# Side-chain replacements in a nanobody designed against ribosomal protein bS20

The target was small ribosomal subunit protein bS20 from Thermodesulfobacteriota.

Target sequence: MAKRIKSGIKQHRQSLKRRDRNTVVKSDLKSQVKKINTVINSGDLNAAGAVLIETEAKLKKAASKGVISKKTASRKTGRLAKRVHQLSKSASAPAS

Starting nanobody, numbered sequentially rather than by an antibody scheme: EVQLVESGGGLVQAGGSLRLSCVASGITLRNSYNAWYRQPPGNERDWVATIRDDFIDYADSVKGRFTVSRDNAKNTLYLQMNSLEPEDTATYYCWDLRNGIWGQGTLVTVSS

Predicted starting complex, target first:
Amino acid sequence: MAKRIKSGIKQHRQSLKRRDRNTVVKSDLKSQVKKINTVINSGDLNAAGAVLIETEAKLKKAASKGVISKKTASRKTGRLAKRVHQLSKSASAPAS
Amino acid sequence: EVQLVESGGGLVQAGGSLRLSCVASGITLRNSYNAWYRQPPGNERDWVATIRDDFIDYADSVKGRFTVSRDNAKNTLYLQMNSLEPEDTATYYCWDLRNGIWGQGTLVTVSS
């Protein structure tokens, strides 16, 4: 009985596993975007810079896993970098 | 060792020009966000210019007079400052986003 549907169950389980991995990656990206938006809104340039680098790495990794396209990762990276740039234009720099 | 070192500051007459350099050691400026800031005496540090691979931007007060550039082979960020005014007197700092570091600054004094 179990052996008869083994290939179908295995493919279904592998599909669910892949879907679960993509869901985890997408959820992590969503959390990361929320994090960088919060940091940008707080006005802390050094924190925003650090979180931007982390966010870019996660977007690039997600693209390499095929969760998002490389074009999407590049576009999102550019938009976030531009927002950090806007912050840098108006923020006071930390004391030297 | 990771550091940014600015140079090229000095005393210059109004209307004159200076070229600032920022040499990076232990890091690569390629594909990073680099910026110049300045701190006038007794004032807060202000943003001057930003360069990245895909765009360049300037503060309104320096547009048309300052040009930021980067030589990736020399790992050096530049700021060409033309038509200098006494209001440009400040310590100029370079900044690298990727590593979150600042240089020590180079003083520019513009006399009338």

All structures and effects here were computed rather than measured, each outcome resting on how a structure prediction model scored the interface.

1. The replacement G100Y, in CDR3 of the binder, left the score about level, and the starting design remained the parent sequence. Neither version could be placed on the target with confidence, so there were no contacts to compare. A large aromatic side chain at this position was evidently not enough, alone, to settle the nanobody on a site.

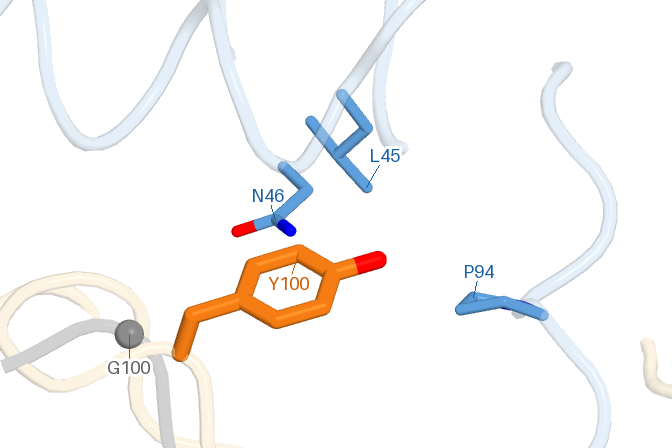
G100Y is shown with target L45, N46 and P94, the old residue in gray, the new one in orange and the target's residues in blue. The close-ups each come from a single predicted structure, whose polar contacts are dashed; the discussion ignores those that don't recur across predictions.

2. T50P, in CDR2, gave a poorer predicted binder and was dropped. The binding mode was uncertain both before and after, so contacts could not explain the decline. Proline removes a hydroxyl and a backbone NH while restricting the chain, which may have disturbed the strand leading into the loop.

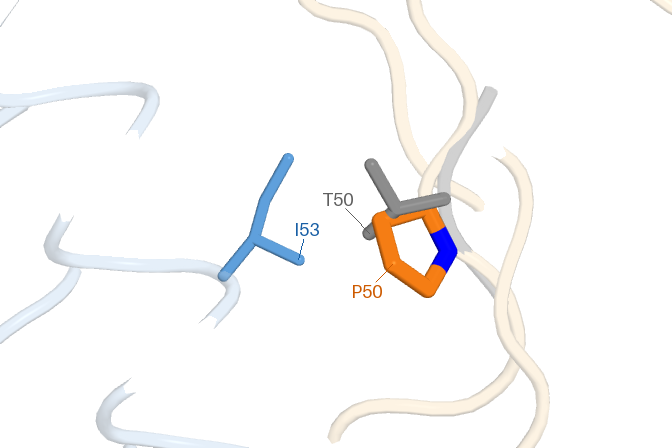
T50P appears with target I53, the earlier binder superposed on the variant's pose.

3. With D53N and F55M together in CDR2, the design was comparable to the parent sequence by the score, and neither replacement was kept. One removed a negative charge and the other exchanged a ring for a flexible thioether chain, but the nanobody still had no well-defined position on the target.

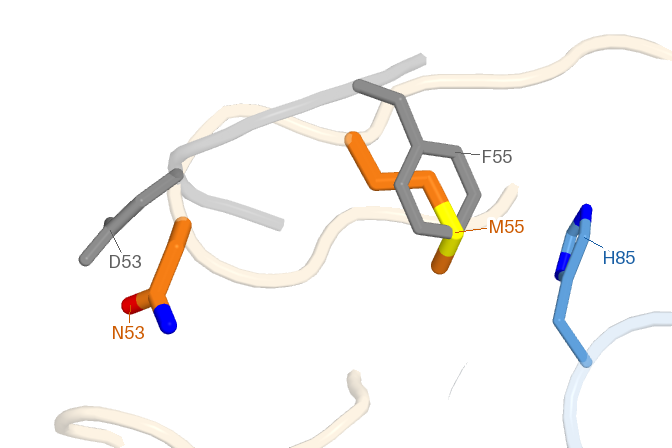
F55M and D53N are drawn with target H85.

4. R98Y, in CDR3, was superior by the score and became part of the parent sequence. A credible complex now emerged, in which binder Y98 lay against target L52 and I53 and made a hydrogen bond to target E56. Tyrosine suits such a stretch of helix, offering a ring to the two aliphatic side chains and a hydroxyl to the carboxylate about a turn along. Arginine could in principle have paired with that glutamate, so the gain probably owed much to better coverage of the hydrophobic patch.

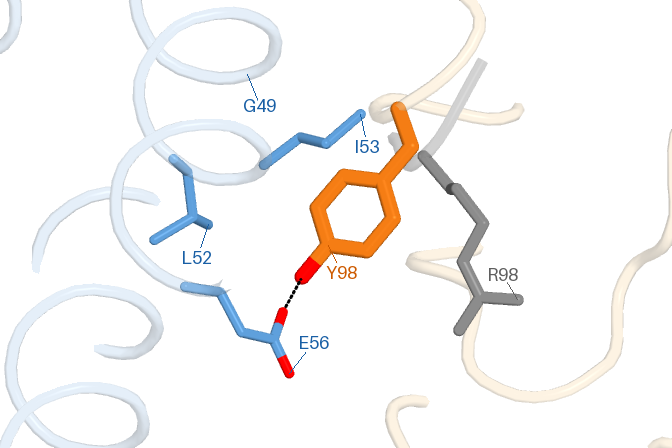
R98Y is shown with target G49, L52, I53 and E56.

5. Combining Y33E in CDR1, D57A in CDR2, and L97Q and Y98W in CDR3 produced a much poorer predicted binder, which was set aside. The variant no longer docked convincingly. In the parent sequence, binder Y33 had rested on target L52, V84 and H85 and hydrogen-bonded to the H85 backbone. Binder D57 had contacted and hydrogen-bonded to the same histidine while forming a salt bridge with target K89, and binder L97 had covered target L45 and G49. This step put polar groups at two packing positions, deleted an ion pair and removed the hydroxyl of Y98. Any of these could have contributed to the loss.

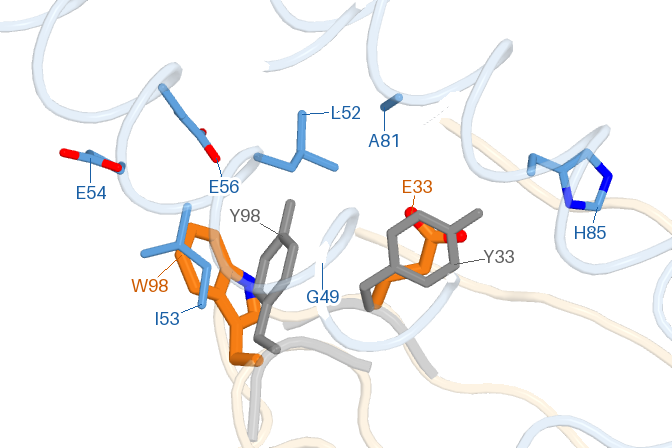
Y33E and Y98W are overlaid on the earlier pose, with target G49, L52, I53, E54, E56, A81 and H85.

6. The charge reversal R52E, in CDR2, was far inferior by the score, so arginine stayed. Binder R52 had formed a salt bridge with target E56 and leaned on target A81, linking two helical segments of the site. With glutamate there, no reliable complex was predicted. The likely reason was that an attraction to target E56 had become a repulsion, although the shorter side chain may also have cost some packing.

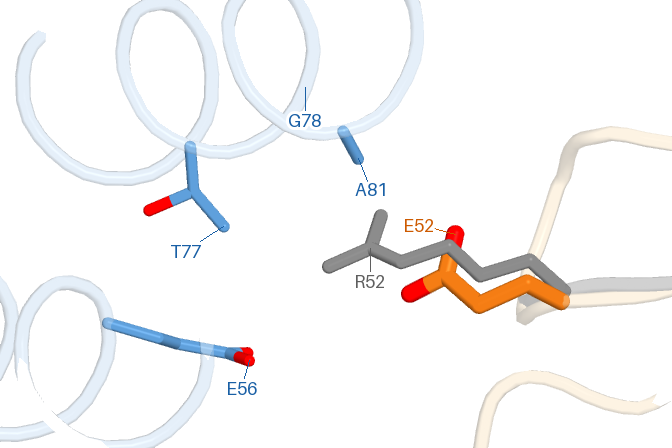
R52E is overlaid on the earlier pose, with target E56, T77, G78 and A81.

7. F55Y, also in CDR2, made the nanobody a much poorer predicted binder and was not retained. The binder's phenylalanine had sat against target A81, K82 and H85, and adding a single hydroxyl left the docking uncertain. Perhaps the tip of the ring had no room for it, or no partner to repay its loss of water, but the contacts did not reveal the cause.

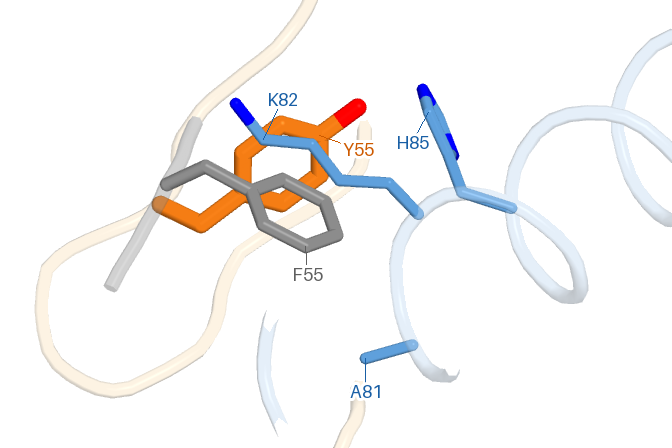
F55Y is overlaid on the earlier pose, with target A81, K82 and H85.

8. Y33S in CDR1 and G100Y in CDR3 together yielded a better predicted binder, and both were carried forward. The small serine gave up the contacts of binder Y33 with target L52, V84 and H85. Meanwhile, binder Y100 reached target L45 and N46, where glycine had made no lasting contact, and binder L97 picked up target V84. The new ring was the more plausible source of the gain, although this step did not separate the two replacements. G100Y had made little difference in step 1, so it may have become useful only once Y98 had established the binding mode.

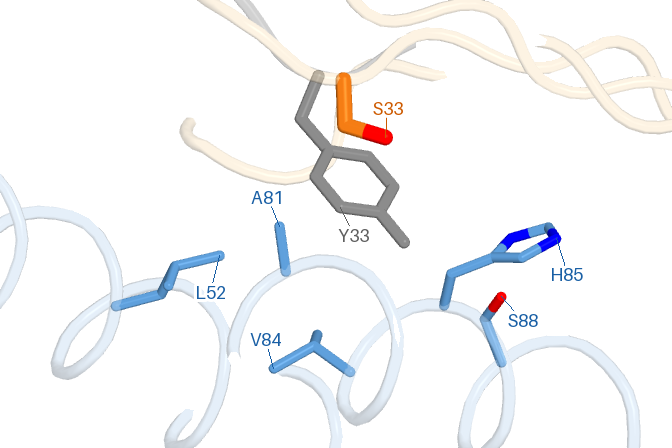
Y33S is shown with target L52, A81, V84, H85 and S88.

9. S33F, in CDR1, proved superior by the score and entered the parent sequence. Where serine had made no persistent contact, binder F33 lay across target L52, V84 and H85, while binder L97 lost its contact with V84. As a single replacement, this showed that phenylalanine was preferred to serine here, presumably because it buried a largely nonpolar surface. It did not establish a preference over the original tyrosine.

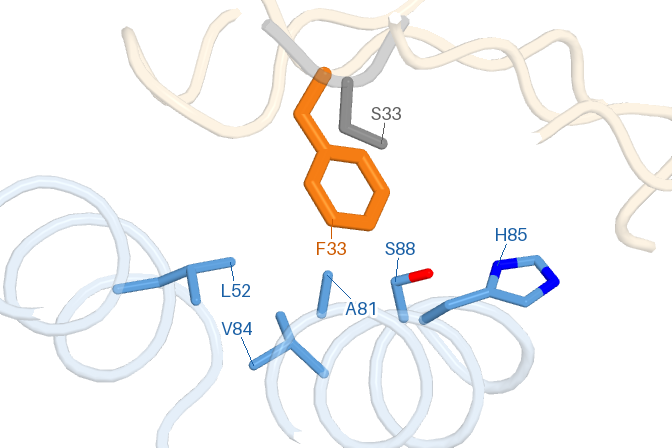
S33F is drawn with target L52, A81, V84, H85 and S88.

10. The CDR3 pair Y98M and Y100K was far inferior by the score, and the parent sequence stood. No dependable pose survived the removal of both rings. Methionine is hydrophobic enough for target L52 and I53 but cannot donate a hydrogen bond to E56, and lysine offers target L45 and N46 a flexible, charged chain in place of a flat face. The cost of each could not be separated.

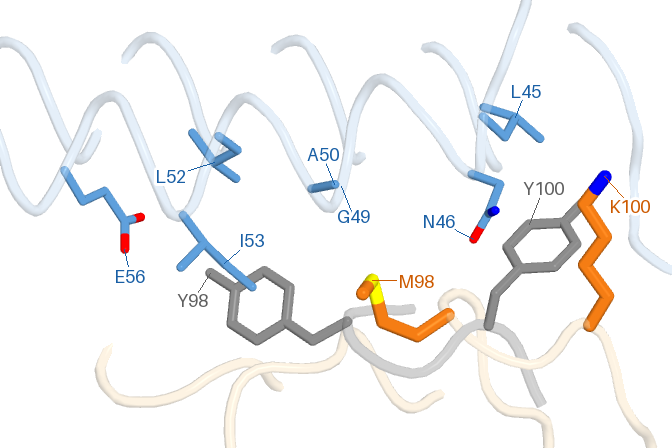
Y98M and Y100K appear with target L45, N46, G49, A50, L52, I53 and E56.

11. F33W in CDR1, F55W in CDR2, and Y98R and Y100S in CDR3 resulted in a much poorer predicted binder and were discarded. Here the complex could still be interpreted. Binder W33 kept the phenylalanine's partners and added target A81, but binder W55 held only target H85, losing A81 and K82. Binder R98 touched target I53 without the L52 packing or the hydrogen bond to E56, and binder S100 kept target N46 but lost L45. Elsewhere, framework E44 gained a hydrogen bond to target S92, while binder T50 lost its hydrogen bond to target H85, and binder R52 and W95 came away from target A81 and S88, respectively. Such scattered losses suggested that the whole nanobody sat less snugly.

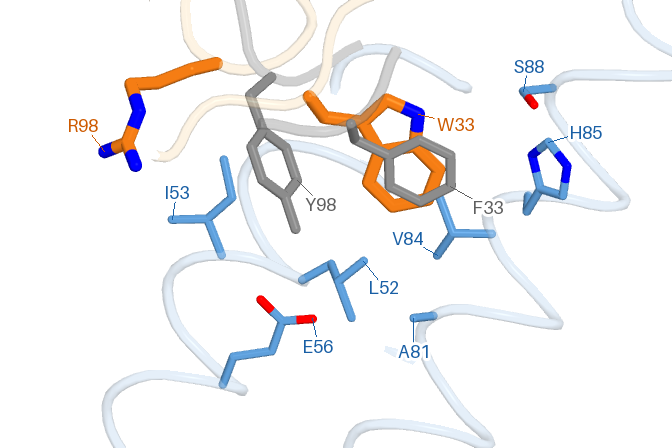
F33W and Y98R are shown with target L52, I53, E56, A81, V84, H85 and S88.

12. With F33Y and N34L in CDR1 plus Y98R and Y100N in CDR3, the design was greatly inferior by the score and was not pursued. Its placement on the target became uncertain. Binder N34 had made no stable contact, and tyrosine at position 33 had been compatible with the complex in step 4. Suspicion therefore fell mainly on the loss of the two CDR3 tyrosines, which had packed along the target helix from L45 to I53, though neither was tested alone here.

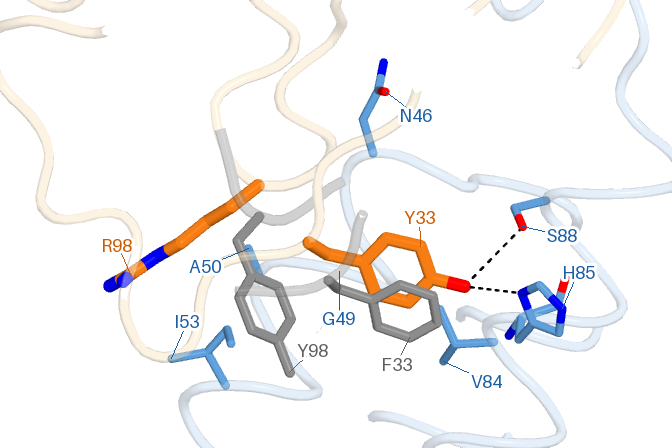
F33Y and Y98R are drawn with target N46, G49, A50, I53, V84, H85 and S88.

13. R52N and D57Q in CDR2, together with W95Y and Y98F in CDR3, gave a far poorer predicted binder, leaving the parent sequence unchanged. The model found no convincing arrangement for the variant. Neutral amides could not reproduce the salt bridges to target E56 and K89, and phenylalanine lacked the hydroxyl of binder Y98, so target E56 was deprived of both its polar partners. Binder W95, which had contacted target L45 and S88, also became smaller. The polar losses offered a reasonable but unproven explanation.

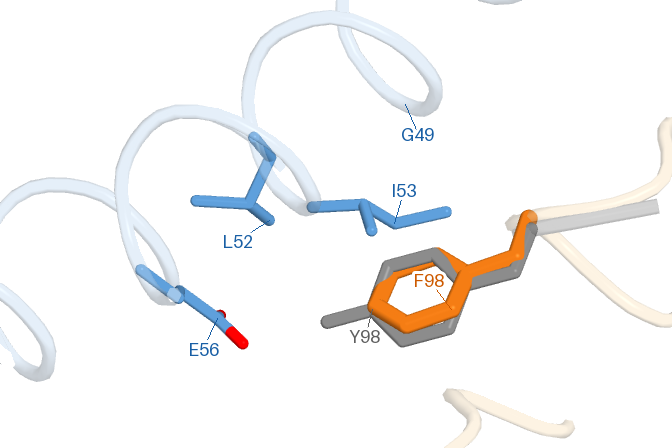
Y98F is overlaid on the earlier pose, with target G49, L52, I53 and E56.

14. The combination of F33W in CDR1, T50S and D57E in CDR2, and Y98R in CDR3 was much inferior by the score and was rejected. It had no trustworthy binding mode. Binder T50 and D57 had both touched and hydrogen-bonded to target H85, and even conservative changes of shape or reach could have upset that geometry. Y98R also reversed the favorable replacement of step 4, making it a likely contributor.

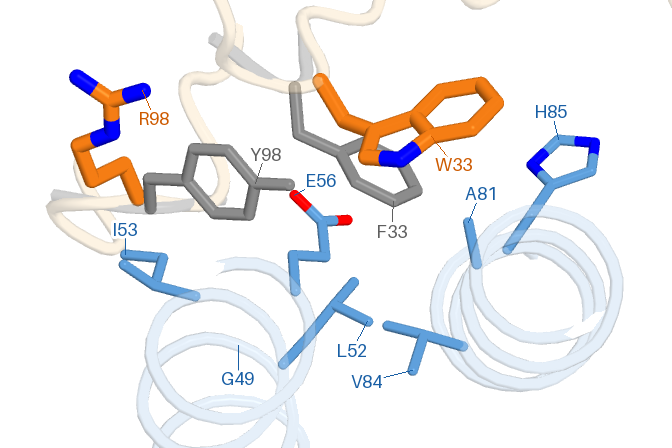
F33W and Y98R are overlaid on the earlier pose, with target G49, L52, I53, E56, A81, V84 and H85.

15. F33N in CDR1 with Y100D in CDR3 made a far poorer predicted binder, and neither was adopted. Small polar side chains replaced the rings that had covered target L52, V84 and H85 on one side and L45 and N46 on the other, and the docking became unreliable. Earlier designs had held a pose with either S33 or G100, but each had a ring at the other position. Losing both may have been too much, or the new polar groups may have been costly to bury.

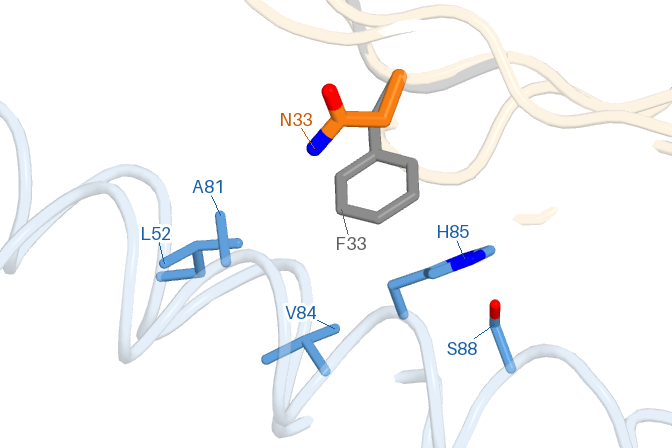
F33N is overlaid on the earlier pose, with target L52, A81, V84, H85 and S88.

16. R30K and N34T in CDR1, D53N in CDR2 and W95V in CDR3 were together superior by the score, and all four passed into the parent sequence. Binder positions 30, 34 and 53 had no consistent target contact before or after. Valine gave up the contacts of binder W95 with target L45 and S88, and binder L97 left target L45 and G49. In exchange, binder Y98 gained a main-chain hydrogen bond with the backbone of target A50 and packed against E56, while binder Y100 reached target P94, in the loop beyond the helices. Removing the bulky indole may have let CDR3 settle differently, but the gain could not be assigned to any one replacement.

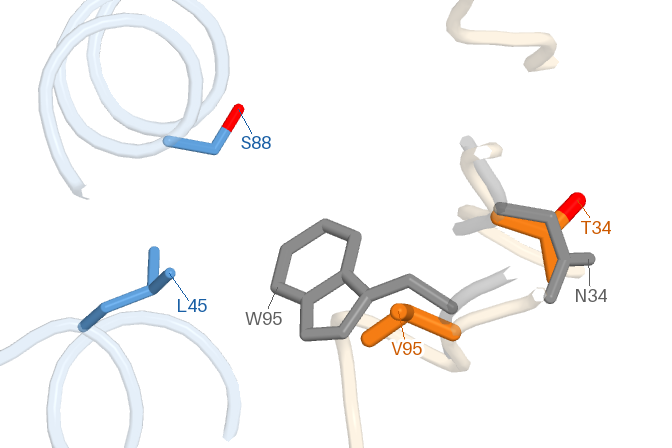
W95V and N34T appear with target L45 and S88.

17. R52G and D54E in CDR2, with Y98F and Y100W in CDR3, led to a much poorer predicted binder and were not kept. The variant could not be positioned with confidence. Binder D54 had only grazed target G78, whereas R52 and Y98 had supplied the salt bridge and hydrogen bond to target E56. As in step 13, removing both was a plausible cause. Glycine may also have loosened CDR2, and tryptophan may have fitted less well against target L45, N46 and P94.

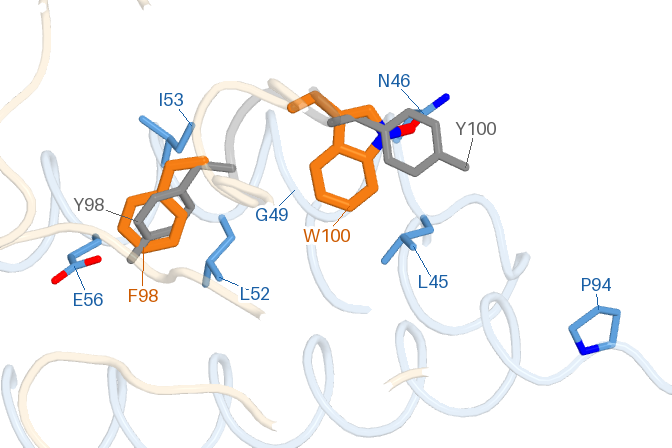
Y98F and Y100W are shown with target L45, N46, G49, L52, I53, E56 and P94.

The best design overall came from step 16 and differed from the start by R30K, Y33F, N34T, D53N, W95V, R98Y and G100Y. It was far superior to the starting nanobody by the score, and its interface was predicted with moderate confidence.

Final sequence: EVQLVESGGGLVQAGGSLRLSCVASGITLKNSFTAWYRQPPGNERDWVATIRNDFIDYADSVKGRFTVSRDNAKNTLYLQMNSLEPEDTATYYCVDLYNYIWGQGTLVTVSS

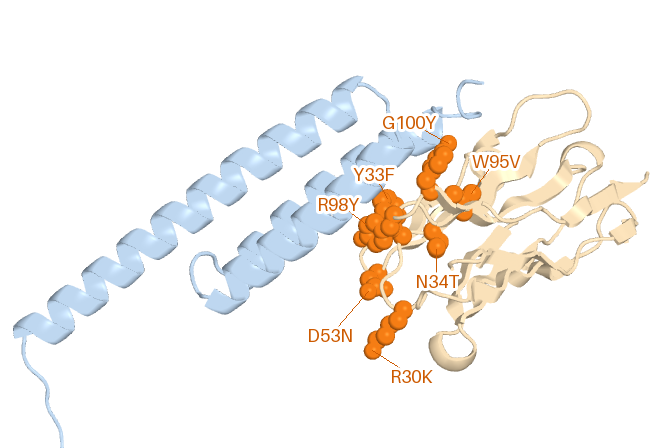
The whole final complex is shown with the target in pale blue, the binder in pale orange and the side chains that differ from the start as orange spheres.

The predictions favored a binder that laid aromatic rings on the target's nonpolar helical surfaces and supplied polar partners for target E56, H85 and K89. In CDR3, tyrosine at 98 covered target L52 and I53 while hydrogen-bonding to E56, and tyrosine at 100 covered target L45, N46 and P94. Phenylalanine suited binder position 33, against target L52, A81, V84 and H85, and position 55, against target A81, K82 and H85. Binder R52 provided a positive charge for target E56, binder D57 a negative one for target K89, and both T50 and D57 hydrogen-bonded to target H85. Single replacements supported the choices at 33, 52, 55 and 98 most directly, while the case for the others was less direct.

Around this core, binder L97 rested on target S88 and framework W47 on target H85 and K89. Framework Y37 and E44 hydrogen-bonded to the target's S88 backbone and to S92, respectively, although none of these framework positions was varied. The predictions disfavored glutamate at binder position 52, tyrosine at 55 and proline at 50, as well as combinations that stripped away the CDR3 tyrosines or the salt bridges. Extra bulk offered no general advantage: every combination that introduced a tryptophan was inferior by the score, and the best design carried a small valine at 95.